A binder to this site on the DUF6054 family protein from Carnobacterium had to accommodate a chemically mixed surface. Amide and charged side chains lay among a few nonpolar ones, on helices and their adjoining loops. The problem was to cover the nonpolar atoms without leaving polar groups buried and deprived of partners.

The target sequence was: MAHFTKTITADYNEILNMLDTTIRNFGVSVKLVAENAVTVEKVEVTTRVYEKLFLRSSSYASISLTVIGNQEEVIISAIGAAGGEGLLNISWGAEKNFVTRLEKALIDQGF

The starting binder, a nanobody (VHH) of 112 residues, was: EVQLVESGGGLVQAGGSLRLSCVASGIIVSKRTLAWYRQPPGNERDWVATIRGDKTNYADSVKGRFTVSRDNAKNTLYLQMNSLEPEDTATYYCWDLKLNIWGQGTLVTVSS

Residues were numbered sequentially along each chain, not by an antibody convention. All structures and outcomes were computed rather than measured, each effect coming from a comparison of modelled complexes.

In the starting model, the binder's CDR3 lay against helical target residues E14, N17, M18 and T21. Framework residues extended the interface to target N25, F26, G27, D108 and Q109, while CDR2 approached the target's C-terminal end. Each variant carried one substitution made on the best design so far, and was compared with that design.

The variant carrying L97→Q in CDR3 was predicted to bind far less well than the starting design. The leucine had rested against target E14, N17 and M18, and its backbone had formed a hydrogen bond to N17. With glutamine, the complex could not be modelled with confidence. A flexible side chain ending in an amide was probably a poor substitute for a nonpolar surface beside the target's methionine. Leucine was retained.

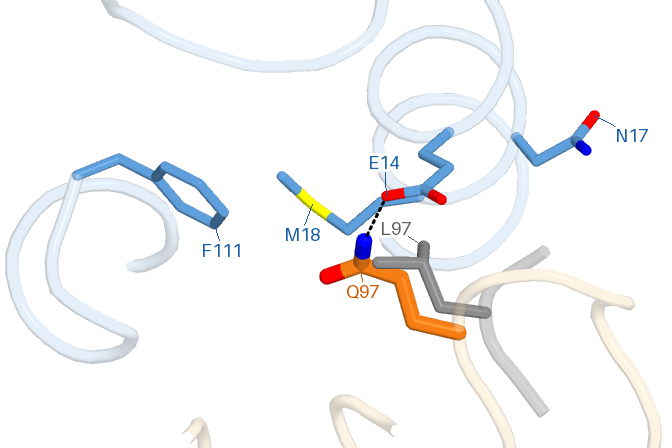
Binder substitution L97→Q beside target E14, N17, M18 and F111, with the old side chain in gray, the new one in orange and target residues in blue. These views use one predicted model apiece and draw its polar contacts as dashes; the discussion ignores those that don't recur across predictions.

In predicted binding, R52→S in CDR2 made the binder markedly inferior to the starting design. The arginine had only grazed target G110 and F111, yet the serine variant yielded no reliable binding mode. Such light contact did not account for so large a loss, although serine presumably lacked the length to reach the end of the target chain.

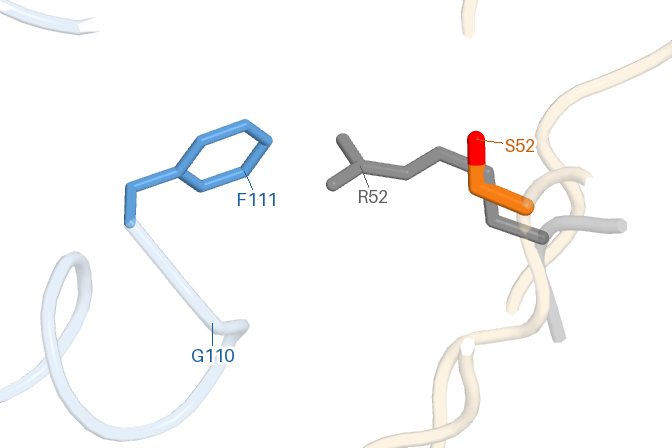
Binder substitution R52→S, with target G110 and F111.

The next substitution was T50→K, also in CDR2. It was predicted to hurt binding severely. The threonine had made only marginal contact with target Q109, and no dependable arrangement of the two chains emerged with lysine. A long, charged side chain may have been difficult to house where a compact one had sat.

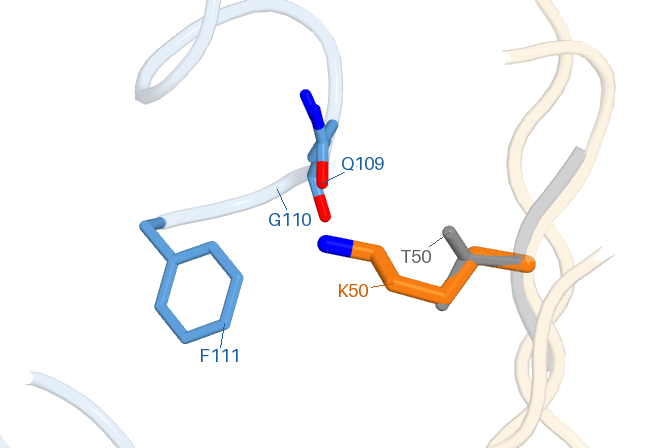
Binder substitution T50→K near target Q109, G110 and F111, with the variant superimposed on the earlier design's pose.

The variant carrying T50→E likewise fell far below the starting design in predicted binding. Glutamate replaced the same lightly engaged threonine near target Q109, and the placement of the binder again became uncertain. Because opposite charges gave the same outcome, the sign of the charge was an unlikely cause. Added length, the cost of burying any charge, or loss of the β-branched threonine could each explain both results.

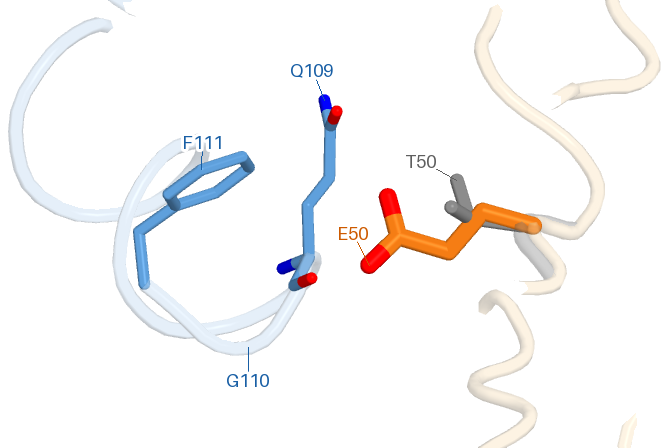
Binder substitution T50→E near target Q109, G110 and F111, with the variant superimposed on the earlier design's pose.

With N57→S in CDR2, the binder was expected to be inferior to the starting design. The asparagine had lain against target Q109, whereas the serine variant could not be positioned reliably. The smaller side chain probably offered too little surface to maintain that contact, and the substitution was discarded.

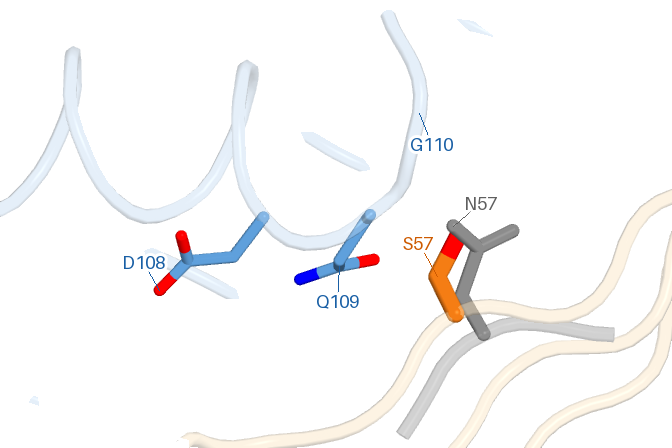
Binder substitution N57→S, with target D108, Q109 and G110.

Another variant introduced K98→D in CDR3. This was predicted to weaken binding. The lysine had engaged the target through a backbone hydrogen bond to N17, and the aspartate variant gave no trustworthy complex. Since any residue here could in principle supply a similar backbone, the side chain was the likelier cause. Its carboxylate may have been repelled by the nearby target residues D11 and E14.

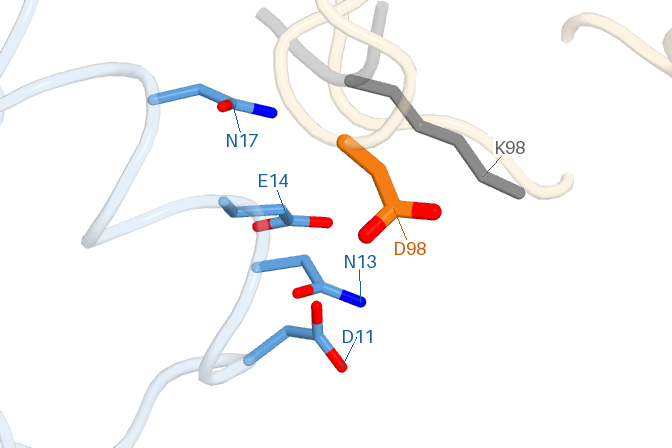
Binder substitution K98→D, with target D11, N13, E14 and N17.

The variant carrying K98→S outperformed the starting design in predicted binding. Serine preserved the backbone hydrogen bond to target N17 and added contact with E14. Elsewhere, binder T33 in CDR1 came to rest against E14 and formed a hydrogen bond with it, and binder R52 settled against target F111. Binder L97 lost its side-chain packing with N17, and binder N100 lost a hydrogen bond to target T21.

A positive charge at position 98 thus appeared unnecessary, despite the acidic neighbours. A small, neutral side chain may have let the loops close around E14 without the bulk of lysine or the repulsion of aspartate. This variant became the best design so far.

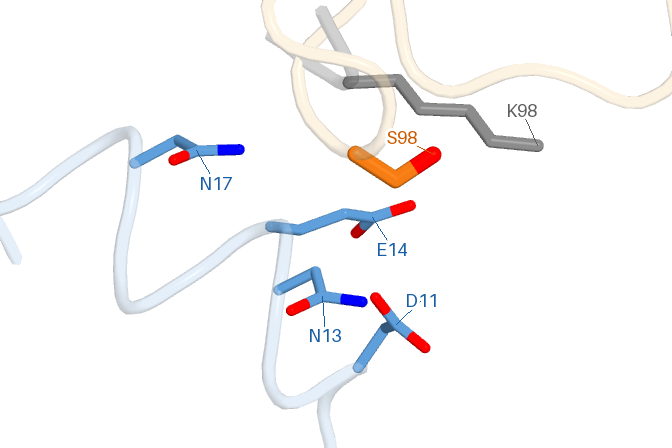
Binder substitution K98→S, with target D11, N13, E14 and N17.

On that background, L97→R left the binder far inferior in predicted binding. The leucine had by then been in contact with target E14 and F111, its backbone still bonded to N17. Arginine might in principle have paired with E14, but no credible complex was obtained. As with glutamine, a flexible polar side chain seemed ill suited to this partly nonpolar surface.

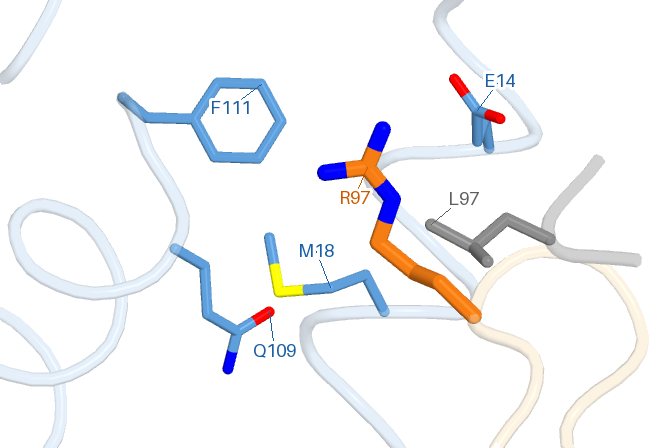
Binder substitution L97→R, with target E14, M18, Q109 and F111.

The following substitution was R52→L. It was predicted to impair binding sharply. In the best design so far, the arginine formed a hydrogen bond to the backbone of target G110 and lay against F111. The leucine variant had no well-defined binding mode. Leucine offered nonpolar surface but could not donate a side-chain hydrogen bond and, like serine, was probably too short.

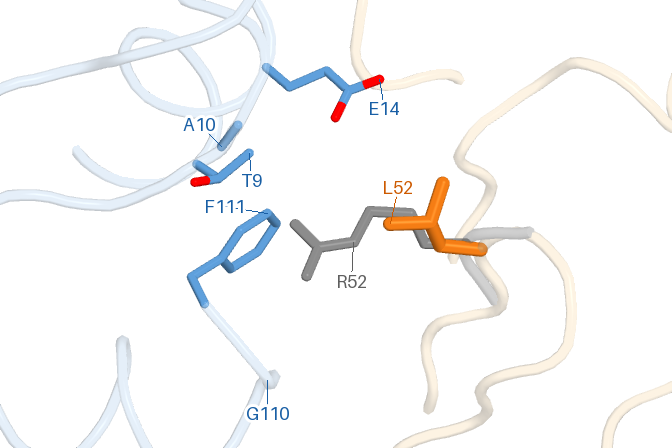
Binder substitution R52→L near target T9, A10, E14, G110 and F111, with the variant superimposed on the earlier design's pose.

The variant carrying R52→K underperformed the best design so far in predicted binding. Lysine formed a salt bridge with target E14 but gave up the arginine's interactions with G110 and F111. The loss was smaller than those seen with serine or leucine, suggesting that length and positive charge supplied part of what was needed. The flat guanidinium group, able both to donate hydrogen bonds and to lie against a neighbour, probably supplied the rest. Arginine was kept.

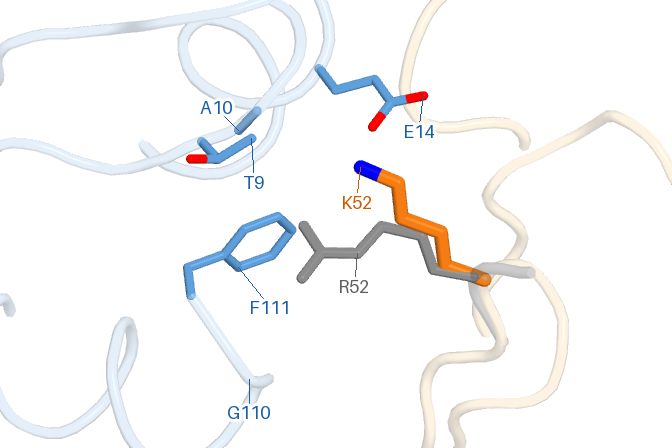
Binder substitution R52→K, with target T9, A10, E14, G110 and F111.

In terms of modelled binding, G53→K in CDR2 made the binder much inferior to the best design so far. The glycine had no persistent contact with the target, and the lysine variant could not be placed with confidence, so contacts did not explain the result. Glycine permits backbone angles that other residues disfavor, and it may have shaped the turn that presented binder R52.

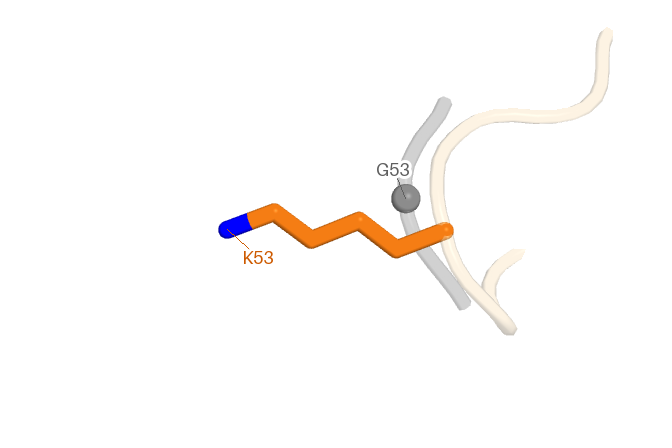
Binder substitution G53→K, with the variant superimposed on the earlier design's pose and no target residue close enough to be drawn.

A further variant introduced N57→F. This was predicted to help binding. Whereas asparagine had touched only target Q109, phenylalanine covered both Q109 and G110, and binder R52 gained a hydrogen bond to the backbone of Q109. Glycine leaves its main chain exposed, which plausibly gave the ring a flat surface to rest on. Together with the serine result, this suggested that position 57 rewarded contact area. The substitution was carried forward alongside K98→S.

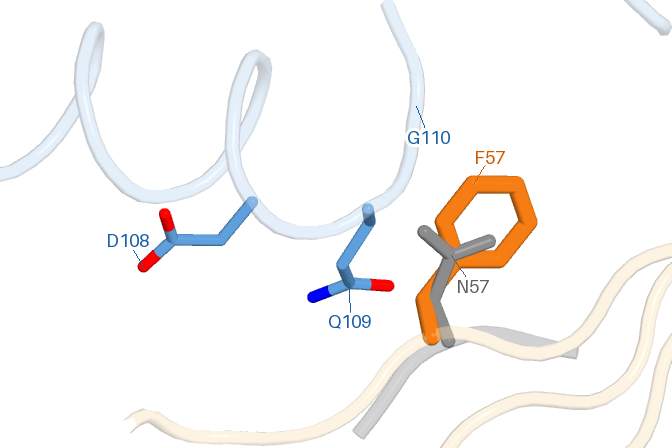
Binder substitution N57→F, with target D108, Q109 and G110.

The variant carrying L97→Y surpassed that design in predicted binding. Tyrosine kept the leucine's contacts with target E14 and M18 and the backbone hydrogen bond to N17. It also reached F111 and formed a hydrogen bond with Q109. Binder S98 exchanged its packing against E14 for a hydrogen bond, while framework residue E44 lost a contact with target V28.

Unlike glutamine or arginine, tyrosine placed its polar group at the end of a rigid, largely nonpolar ring. It could therefore plausibly preserve the leucine's role while linking the helix bearing M18 to the target's C-terminal residues. The best design so far now included all of K98→S, N57→F and L97→Y.

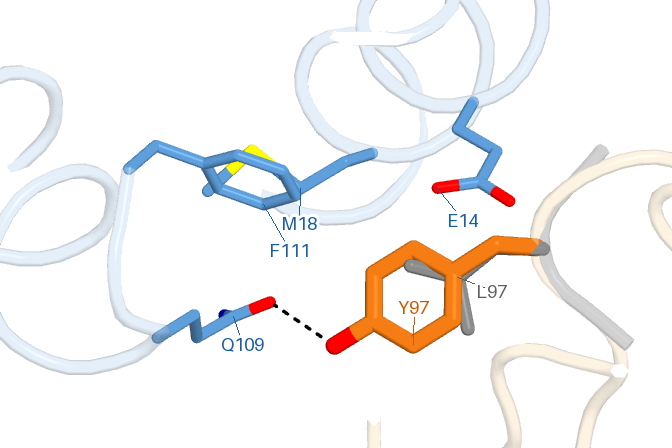
Binder substitution L97→Y, with target E14, M18, Q109 and F111.

With W95→N in CDR3, the binder was computed to be inferior to the best design so far. The tryptophan had spanned target N17, M18 and T21, whereas asparagine made no lasting contact. Binder Y97 gained packing with Q109 but lost it with F111, and binder S98 lost its hydrogen bond to E14. A new hydrogen bond from binder T50 to Q109 did not compensate. The broad indole was probably needed to cover this stretch of helix, and tryptophan was retained.

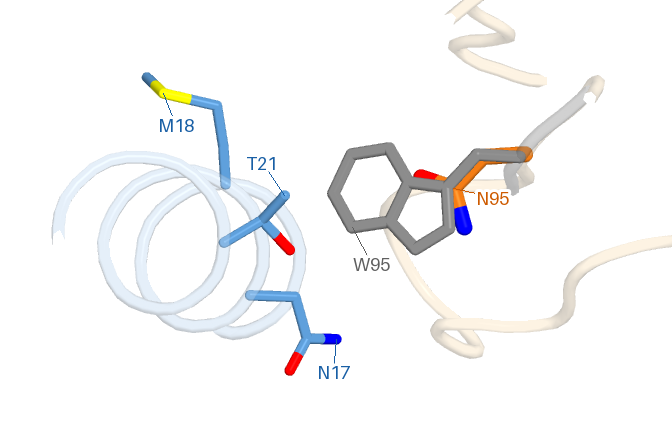
Binder substitution W95→N, with target N17, M18 and T21.

The next substitution was D54→K in CDR2. It left predicted binding essentially unchanged. Neither side chain made steady contact with the target. Binder E44 regained its contact with target V28, and binder S98 lost its hydrogen bond to E14. Tolerance of a full charge reversal was consistent with a position facing solvent. With no gain apparent, aspartate was kept.

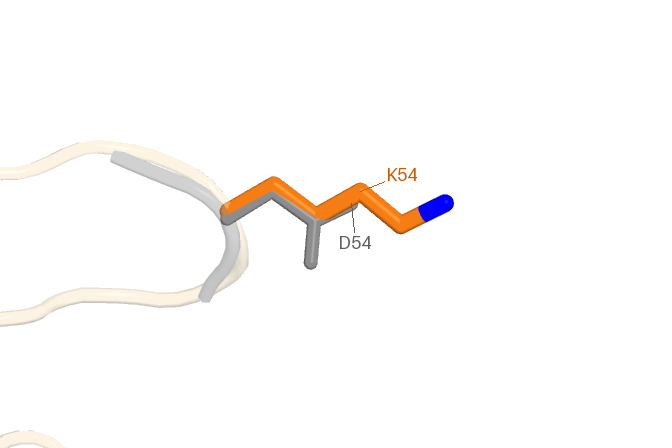
Binder substitution D54→K, with no target residue close enough to be drawn.

The variant carrying Y97→R was predicted to bind far less well than the best design so far. The tyrosine had contacted target E14, M18 and F111 and formed hydrogen bonds to N17 and Q109, whereas arginine again gave no reliable complex. Its poor result on different backgrounds supported the inference that this position needed a largely nonpolar body, not merely a large side chain.

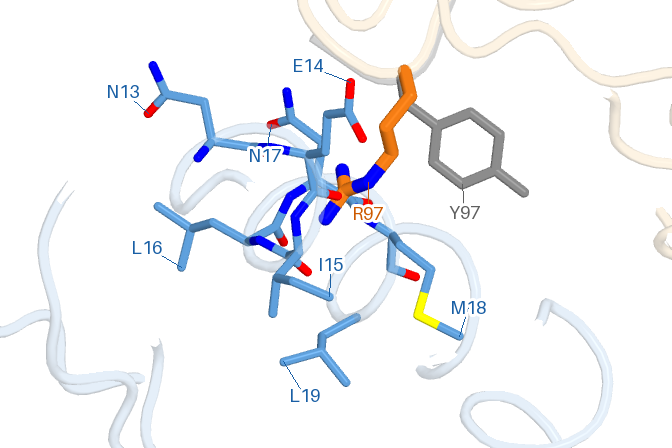
Binder substitution Y97→R near target E14, N17, M18 and neighbouring residues, with the variant superimposed on the earlier design's pose.

The best design overall combined K98→S, N57→F and L97→Y. It was predicted to bind far better than the starting design, and its interface was modelled with confidence.

Its sequence was: EVQLVESGGGLVQAGGSLRLSCVASGIIVSKRTLAWYRQPPGNERDWVATIRGDKTFYADSVKGRFTVSRDNAKNTLYLQMNSLEPEDTATYYCWDYSLNIWGQGTLVTVSS

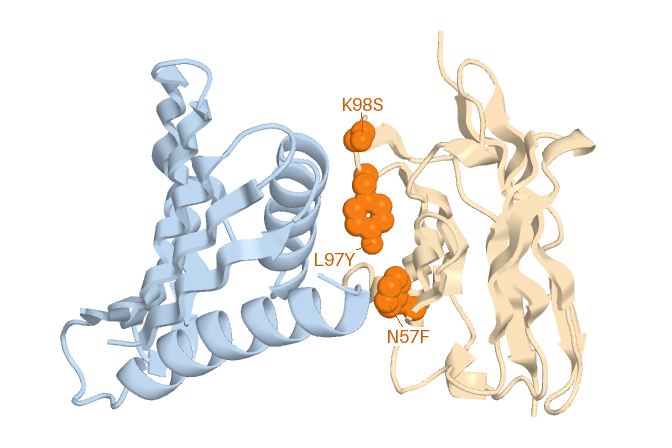
The final complex, with the target in pale blue, the binder in pale orange and the side chains that differ from the start as orange spheres.

Overall, the predictions favored broad aromatic side chains at the main packing positions of the binder. W95 covered target N17, M18 and T21, Y97 bridged E14 and M18 to Q109 and F111, and F57 covered Q109 and G110. They also favored particular polar partners: arginine at binder position 52 for the backbone of Q109 and the adjacent F111, and a small, neutral serine at 98, which joined binder T33 in hydrogen bonding to E14. The binder's backbone at 97 and 98 engaged target N17.

The surrounding contacts were not varied, so their individual worth remained unknown. Binder Y37 and W102 lay against target T21, N100 against N17, and W47 against D108 and Q109. Binder E44 and R45 engaged the region from N25 to V28, and D60 formed a salt bridge with target K104.

The predictions disfavored flexible polar or charged side chains at binder position 97, small polar ones at 57 and 95, aspartate at 98, and every tested replacement of R52, even lysine. They also argued against long, charged residues in place of T50 or G53, although those positions made little or no contact in the starting model. Added charge brought no predicted gain at any position tested, and the favored changes instead extended aromatic coverage or provided neutral hydrogen-bonding groups.